Side-chain replacements in a minibinder against ribosomal RNA large subunit methyltransferase H

The target was ribosomal RNA large subunit methyltransferase H from Flavobacteriales.

Target sequence: MNINLIVIGKTDQAAIKTLIADYKKRINHFAKFSILEIPDVRVSKKTSTKEQKRLEAEELEKYIDKSHITILLDEKGKEYTSQQFAQLLQKQMNTGIKTLNFIIGGPFGFDQRFYDAKYPQLAFSKMTFSHQMIRIFVTEQIYRGFTILNNLPYHHN

Starting binder sequence: GMSTELQAYLNISRLALRFFRRKAGPDDPEFAAYQRRYEEIAAREDEAEALALLEELLDDPVFERQ

Structure prediction before any mutation:
């Protein structure tokens, strides 16, 4: 299974970039994992939040296919324990679908088209994190999920 | 108690410490200094101050040299 973490903008905080590269390497022992950093959309002072979300949606859709499983990372989504997230990963792998996408939206959230498409939504926290922190947190949780599924001594209940 | 956000930042900072120690070795003076900064931040009672300092700690360019 191919697993993609799709984000808007570059990961440039020094420790976070380094940790993400390290965890990506570890995850790749279990599944093909990629972090896809799409370029920021061009906006001006006159660009509304709705227009920015629309432009971001158009770029994000280039990476999504109807044959994929796509999950939105959104504060409105369902909260999961690490055990429940591991079960979610296992469930997706059991479908036989080759590609799983996790998407982090822009600063204003997702365009309405993503909600209308009825993608499942997952929340790692109800609290606001920086966009850099969310990326490493999600990456580490994916690794942790695989350690649980493979009975490795990493996760402690 | 400690907020969920602060706990997440501390956890990720400890991951950064573990990585740094692995790459530089436990006796590296830059690692020792980085570890002392973490310990001092983790001991602070003001959560907003600790969060701001952890942001700075995680953005330290020392990681680009490892």
């Amino acid at each position: 299974m191919n697993i993609n973490l799709i984000v808007i903008g570059k990961t440039d905080q020094a420790a976070i970039k380094t940790l993400i590269a390290d965890y990506k390497k570890r995850i790749n022992h279990f599944a093909k994992f990629s972090i896809l950093e799409i370029p920021d959309v061009r906006v001006s002072k006159k660009t509304s939040t709705k227009e920015q979300k629309r432009l971001e949606a158009e770029e994000l859709e280039k990476y999504i296919d109807k044959s994929h499983i796509t999950i939105l990372l959104d504060e409105k989504g369902k909260e999961y324990t690490s055990q429940q997230f591991a079960q979610l990963l296992q469930k997706q792998m059991n479908t036989g679908i080759k590609t799983l996408n996790f998407i982090i939206g822009g600063p204003f959230g997702f365009d309405q088209r993503f909600y209308d498409a009825k993608y499942p939504q997952l929340a790692f926290s109800k609290m606001t994190f920086s966009h850099q922190m969310i990326r490493i947190f999600v990456t580490e949780q994916i690794y942790r999920g695989f350690t649980i599924l493979n009975n490795l001594p990493y996760h402690h209940n | 108690g400690m907020s969920t956000e602060l706990q997440a930042y501390l956890n990720i900072s400890r991951l950064a410490l573990r990585f740094f120690r692995r790459k530089a070795g436990p006796d590296d003076p830059e690692f020792a200094a980085y570890q002392r900064r973490y310990e001092e931040i983790a001991a602070r009672e003001d959560e907003a101050e600790a969060l701001a300092l952890l942001e700075e700690l995680l953005d330290d360019p020392v990681f680009e040299r490892q």

All structures described here were computed models, and every binding outcome was a prediction drawn from them rather than a measurement.

The first variant combined A8E, in the binder's first helix, with F63W, in the loop at its C-terminal end. A8 had rested against target F129, and F63 against target A14 and A15. On this prediction, the pair would make binding about the same, and the starting design remained the parent, the sequence on which further replacements were made. E8 reached target F137 as well as F129, and the larger ring of W63 extended to target T18, while binder L15 lost touch with target L19. The added contacts brought no evident net gain.

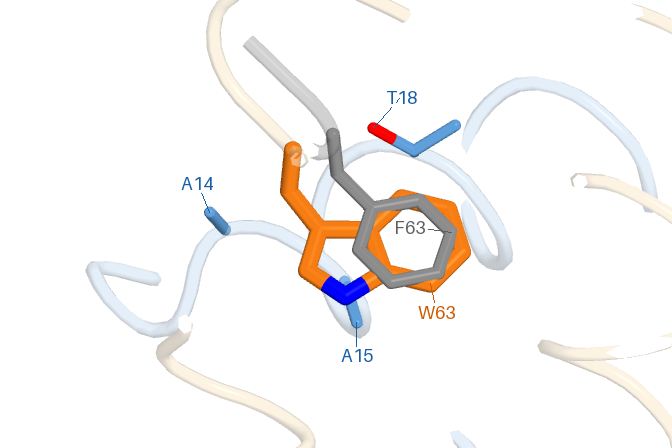
F63W beside target A14, A15 and T18, with the old side chain in gray, the new one in orange and target residues in blue. Dashes in these pictures mark polar contacts in a single prediction; a bond that most other predictions lack is treated as absent in the text.

The next variant carried E5Y and L15I, both in the first helix. E5 had lain against target M127 and F129, and L15 against target L19 and Y23. With these replacements, the modelled complex appeared about as stable as the parent's, and neither was kept. Y5 retained the same neighbors and added a hydrogen bond to the backbone of target T128. I15 met the same residues as the leucine, as might be expected of an exchange that preserved size and hydrophobicity.

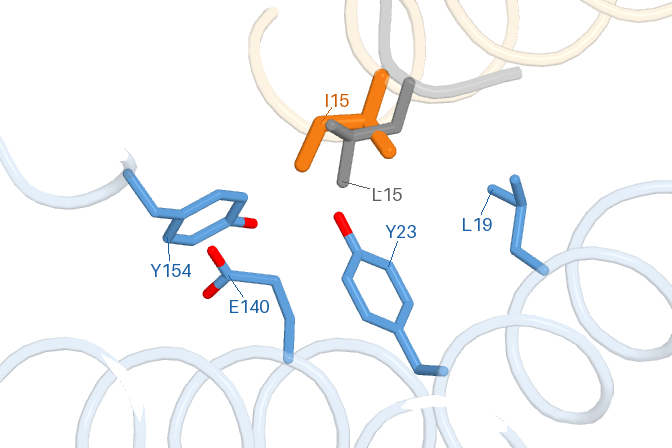
L15I with target L19, Y23, E140 and Y154.

F63A removed the aromatic ring that had leaned on target A14 and A15. If this replacement were made, predicted binding was likely to be comparable, so the parent stood. The alanine still touched both residues, and its backbone formed a hydrogen bond to target T18. Binder L58 and E64 also picked up contacts with target A14. The ring seemed dispensable in this pose, perhaps because the loop could settle around a smaller residue.

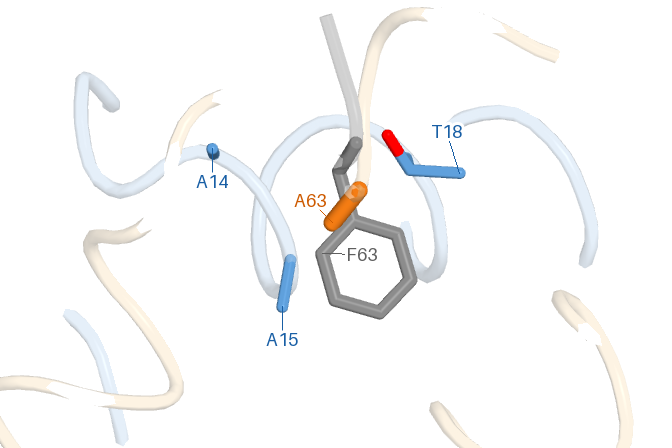
F63A with target A14, A15 and T18.

A16R placed a long, positively charged side chain in the first helix, where alanine had only grazed target A15 and L19. Should it be adopted, the target was expected to be held far more weakly, and it was discarded. No reliable binding arrangement emerged. A plausible reading was that arginine could not fit against these nonpolar neighbors, and that a residue making little contact may still need to be small.

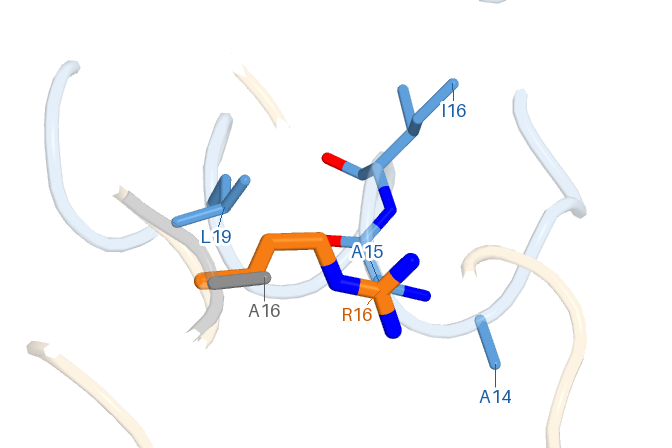
A16R laid onto the parent's pose, with target A14, A15, I16 and L19.

F63L exchanged the loop's phenylalanine, in contact with target A14 and A15, for an aliphatic side chain. On this prediction, it would leave binding much as it was, and the parent was retained. L63 touched only target A15. Elsewhere, binder L15 gained contact with target E140, and binder D59 ceased to pack against target Q13. Position 63 thus appeared to accept nonpolar side chains of quite different sizes.

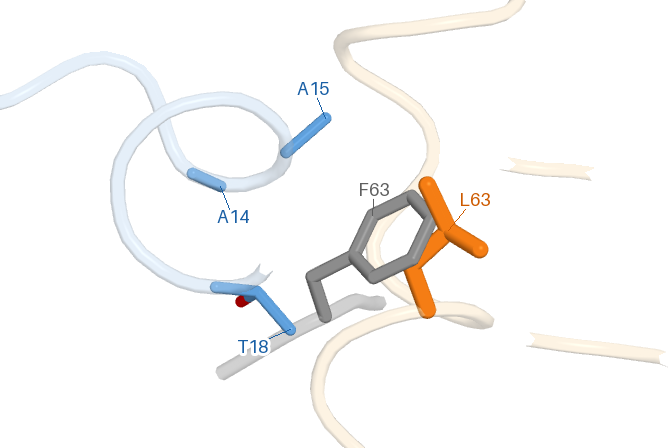
F63L with target A14, A15 and T18.

I12R and F19N were introduced together in the first helix. I12 had sat against target M133 and I136, and F19 against target T18 and D22. Carrying both, the computed complex appeared far less stable than the parent's, and the variant was dropped. The binder could not be placed with confidence. Forcing a charge against methionine and isoleucine could have been costly, as could giving up the broad face of F19, but the two effects could not be separated.

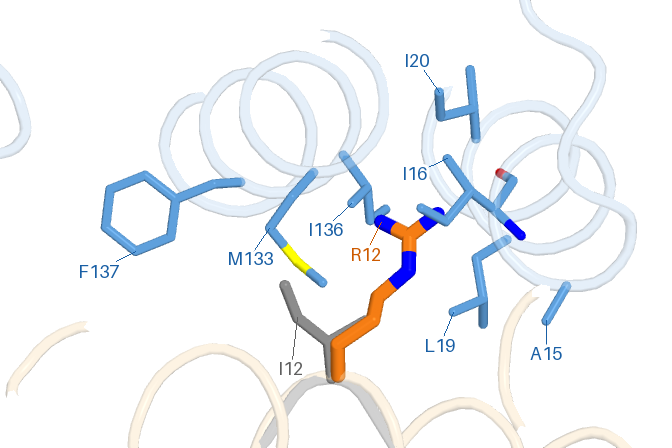
I12R laid onto the parent's pose, among target residues including L19, M133, I136 and F137.

D59E lengthened an acidic side chain in the third helix by one methylene group. The aspartate had touched target Q13 and hydrogen-bonded to the backbone of target A14. If D59E were made, predicted binding was likely to be far better, and this variant became the parent. E59 still touched target Q13, but now also lay against M133 and hydrogen-bonded to S130. The whole binder shifted: its E5 gained a hydrogen bond to target S125 and contact with F137, while the salt bridge from binder R22 to target D22 and some earlier packing disappeared. The extra reach probably let the carboxylate find a new partner and favored a better seating overall.

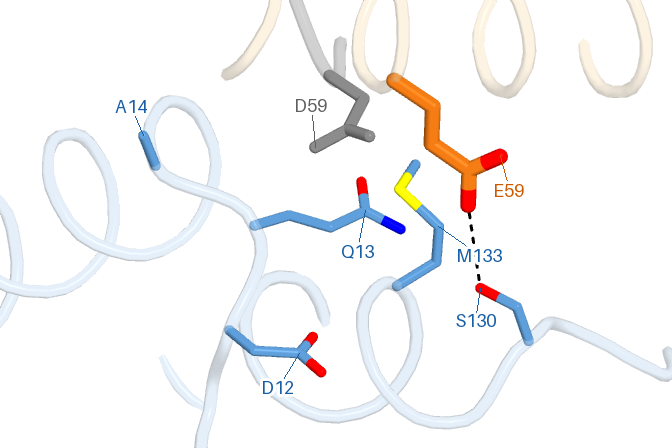
D59E with target D12, Q13, A14, S130 and M133.

The following variant paired E55A, in the third helix, with F63Y in the loop. In the shifted pose, E55 had hydrogen-bonded to both the backbone and side chain of target S130 and lain against M133, while F63 touched target A15. Should the pair be adopted, the target was expected to be held more weakly, so it was set aside. A55 touched only target F129, whereas Y63 stayed on A15. Binder Y9 also lost a hydrogen bond to the backbone of target M133. Removal of the glutamate's bonds was a reasonable suspect, although the tyrosine might have contributed.

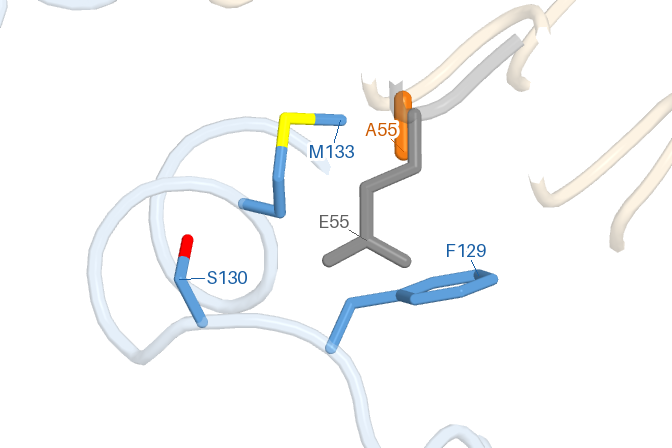
E55A with target F129, S130 and M133.

F63E put a negative charge where the loop's phenylalanine had met target A15. On this prediction, it would make binding weaker, and it was not kept. E63 still touched that alanine, but binder E59 lost contact with target Q13, binder E64 with target A14, and binder Y9 its hydrogen bond to target M133. The earlier tolerance at position 63, seen in the original pose, had involved only nonpolar residues. A carboxylate was probably less suited to lying against a methyl group.

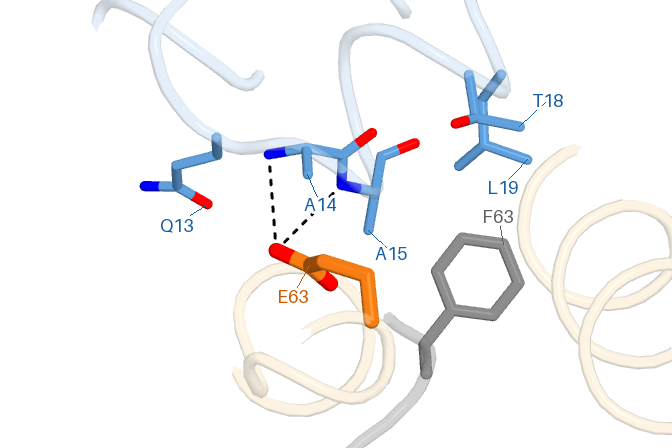
F63E with target Q13, A14, A15, T18 and L19.

A8T added a hydroxyl and a methyl group to the first-helix alanine, which now lay against target F137. Carrying A8T, the modelled complex appeared less stable than the parent's, which stayed in place. T8 kept that contact and hydrogen-bonded to target E140 and Q141. However, binder Y9 lost its bond to target M133, binder F19 left target T18, and binder E59 left target Q13. The branched side chain may have disturbed the helix or its seating by more than the new bonds repaid.

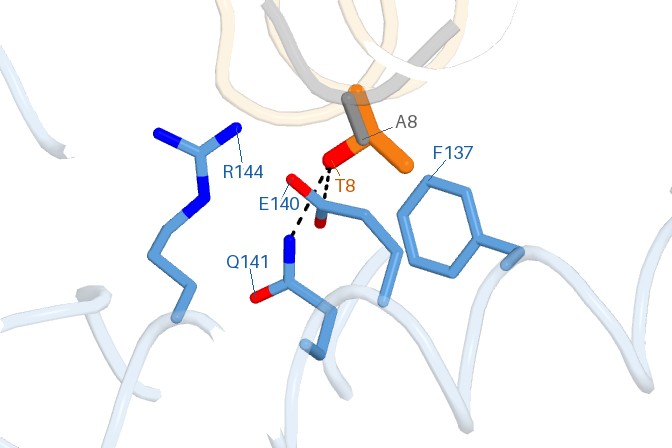
A8T with target F137, E140, Q141 and R144.

E55M substituted an uncharged side chain of similar length for the third-helix glutamate that engaged target S130 and M133. If it were made, predicted binding was likely to be far poorer, and the variant was rejected. M55 found no lasting contact with the target, and the binder moved. Features of the starting pose returned, including the salt bridge from binder R22 to target D22, while binder E5 lost target S125 and M127. Together with the variant containing E55A, this suggested that the carboxylate helped to establish the newer pose.

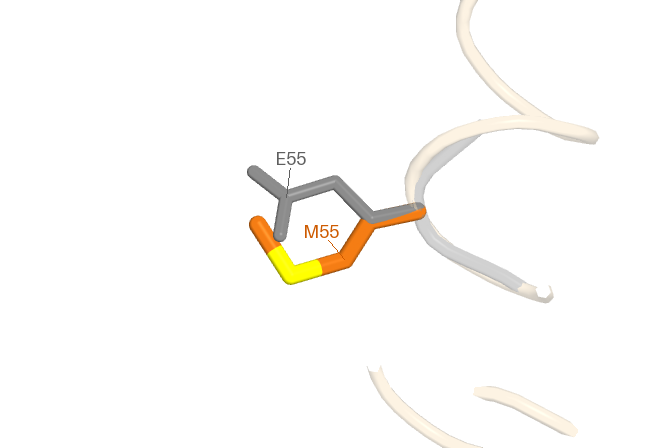
E55M, with the parent laid onto the variant's pose and no target residue near enough to be drawn.

L15G removed a first-helix side chain that had nestled against target L19, D22 and Y23. Should it be adopted, the target was expected to be held more weakly, and the leucine stayed. Glycine scarcely reached target L19 and Y23, and the pose shifted. Again binder E5 lost target S125, and binder R22 paired with target D22, close to the like charge of R26. The loss of hydrophobic bulk, which isoleucine had preserved, probably mattered, and glycine may also have loosened the helix.

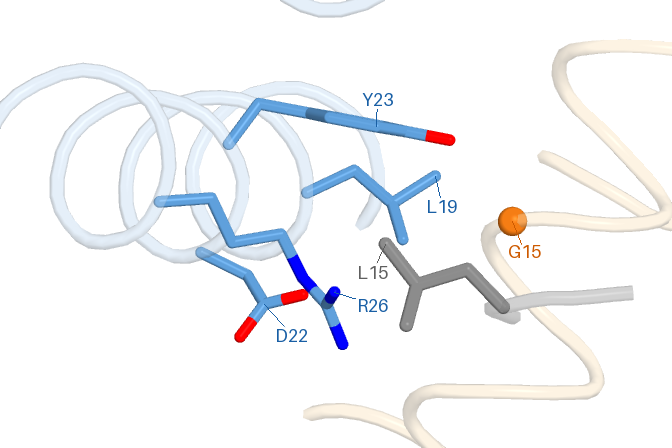
L15G with target L19, D22, Y23 and R26.

L58I moved the branch point of a third-helix side chain that rested on target M133. On this prediction, it would make binding stronger, and the variant became the new parent. I58 rested on the same methionine, while some contacts elsewhere lapsed, among them binder E5 with target F129 and binder A16 with target L19. Isoleucine may have fitted more closely, but the contacts themselves did not explain the gain.

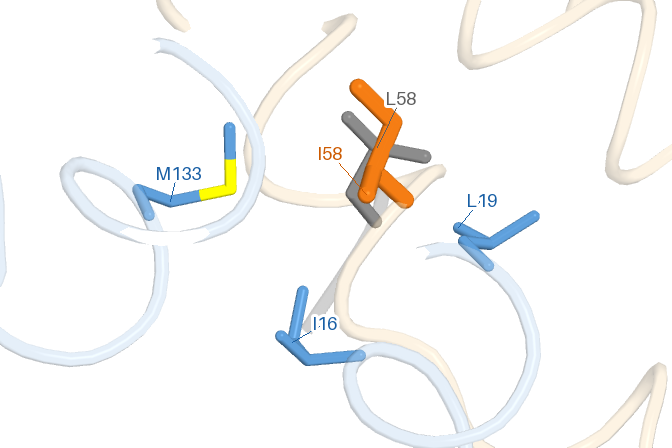
L58I with target I16, L19 and M133.

Y9D and F19Y altered both aromatic contacts of the first helix. Y9 had spanned target F129, M133 and F137, and F19 had covered target T18 and D22. Carrying the pair, the computed complex appeared far less stable than the parent's, and neither replacement went forward. No dependable pose was found. Exchanging a large ring for a short, charged group on a hydrophobic patch was the more drastic chemical change, but the added hydroxyl at position 19 could not be cleared of blame.

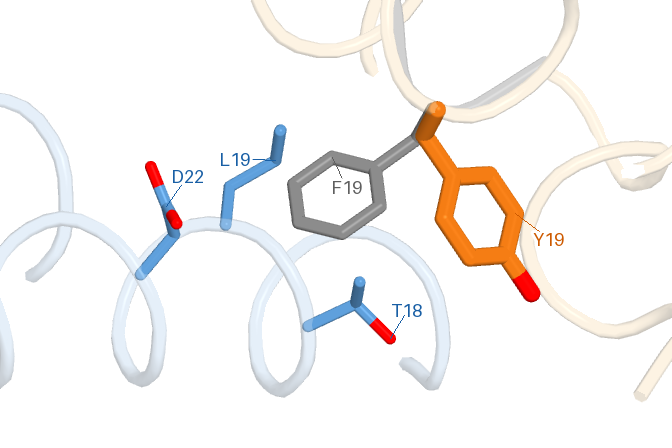
F19Y laid onto the parent's pose, with target T18, L19 and D22.

Y9P replaced only the tyrosine, the first-helix residue lying across target F129, M133 and F137. If it were made, predicted binding was likely to be far poorer, so the parent was unchanged. The binder again had no well-defined position. Like aspartate, proline lacked the aromatic surface to cover this patch. It also lacked the backbone hydrogen that a helix normally requires, so damage to the fold may have compounded the lost packing.

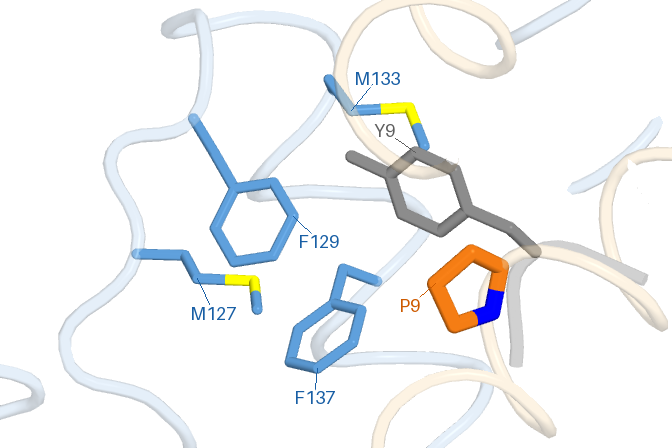
Y9P with target M127, F129, M133 and F137.

A8S, in the first helix, was combined with E64V, in the terminal loop. A8 had touched target F137 and E140, while E64 lay against target A14 and T18 and hydrogen-bonded to the latter. Should both be adopted, the target was expected to be held more tightly, and they were carried into the parent. S8 stayed against target F137 and hydrogen-bonded to E140. V64 kept the glutamate's packing without its hydrogen bond. Serine may have supplied a hydroxyl without the awkward branching of threonine, and valine may have suited the methyl groups of its neighbors, but neither could be credited alone.

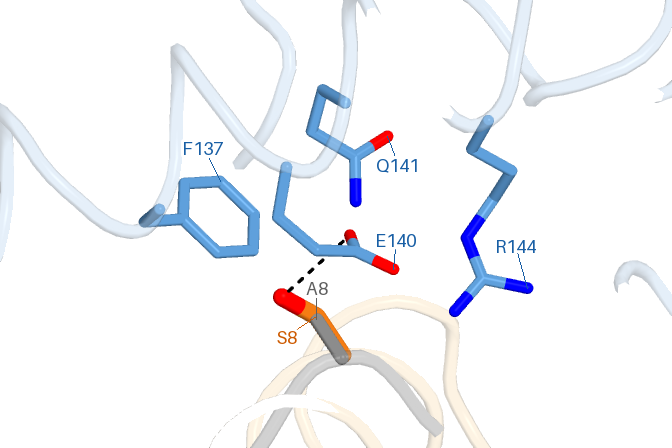
A8S with target F137, E140, Q141 and R144.

L15D introduced a short acidic side chain where the first-helix leucine had met target L19, D22 and Y23. On this prediction, it would make binding far weaker, and it was not adopted. D15 formed a salt bridge with target R26 and a hydrogen bond with Y23, but sat close to the like charge of D22 and no longer packed on L19. Binder F19 lost target D22, and binder E55 and E59 both lost target M133. Repulsion and the loss of nonpolar contact apparently outweighed the new polar bonds.

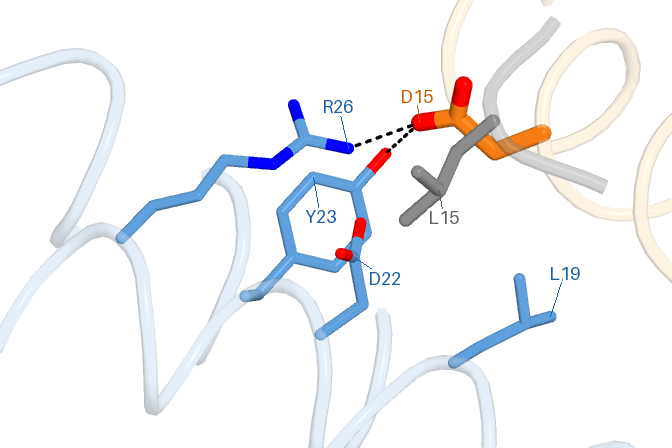
L15D with target L19, D22, Y23 and R26.

L15D was then paired with I58L, which restored the original leucine to the third helix. In the parent, L15 lay against target L19, D22 and Y23, and I58 against target M133. Carrying both, the modelled complex appeared far less stable than the parent's, and the pair was discarded. D15 made the same polar contacts as before, again beside target D22. L58 still touched target M133, but binder Y9 and E55 did not, and new hydrogen bonds from binder S8 to target Q141 and R144 did not compensate. Since L15D alone had been predicted to cause a large loss, it was probably sufficient to explain this one.

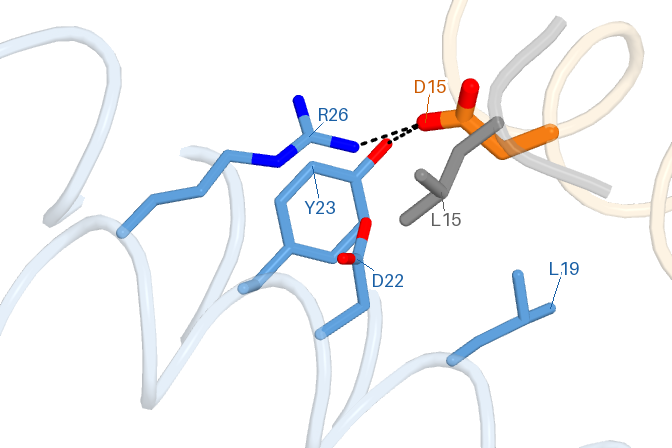
L15D in the variant that also carried I58L, with target L19, D22, Y23 and R26.

The best design overall carried D59E, L58I, A8S and E64V. It was predicted to bind far better than the starting design, and its interface was modelled with confidence.

Final binder sequence: GMSTELQSYLNISRLALRFFRRKAGPDDPEFAAYQRRYEEIAAREDEAEALALLEELIEDPVFVRQ

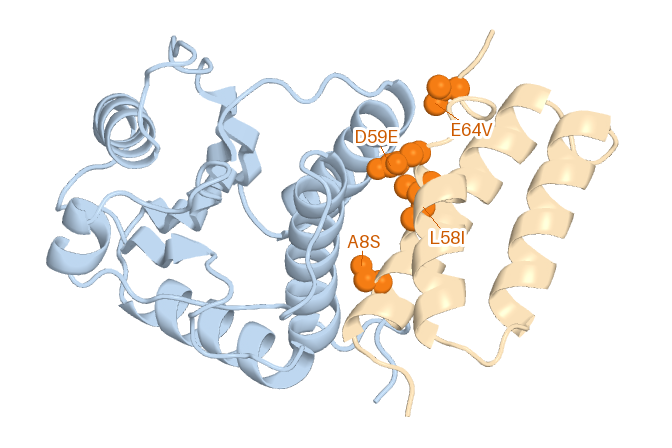
The final complex, with the target in pale blue, the binder in pale orange and the side chains that differ from the start as orange spheres.

The predictions favored a binder that covered the target's hydrophobic surface with closely matched side chains. In the first helix, this meant an aromatic Y9 across target F129, M133 and F137, a branched nonpolar residue at position 15 against target L19 and Y23, and a small residue at position 16. I12, against target Y23, I136 and E140, and F19, against target T18 and D22, also seemed worth preserving, although they were changed only in pairs of replacements. In the third helix, isoleucine was preferred to leucine at position 58, against target M133.

Polar groups were favored at particular sites. Glutamate at position 59, reaching target S130, gave the largest predicted gain. Glutamate was also preferred at position 55, even though the final model showed it only packing on target M133. Serine at position 8, bonded to target E140, was favored jointly with valine at position 64, against target A14 and T18, while position 63 accepted several nonpolar residues.

The predictions argued against arginine at position 16, aspartate or glycine at 15, proline at 9, methionine at 55, glutamate at 63 and threonine at 8. More broadly, they disfavored placing charge on the hydrophobic surface, and they did not reward new hydrogen bonds or salt bridges that came at the expense of the surrounding fit.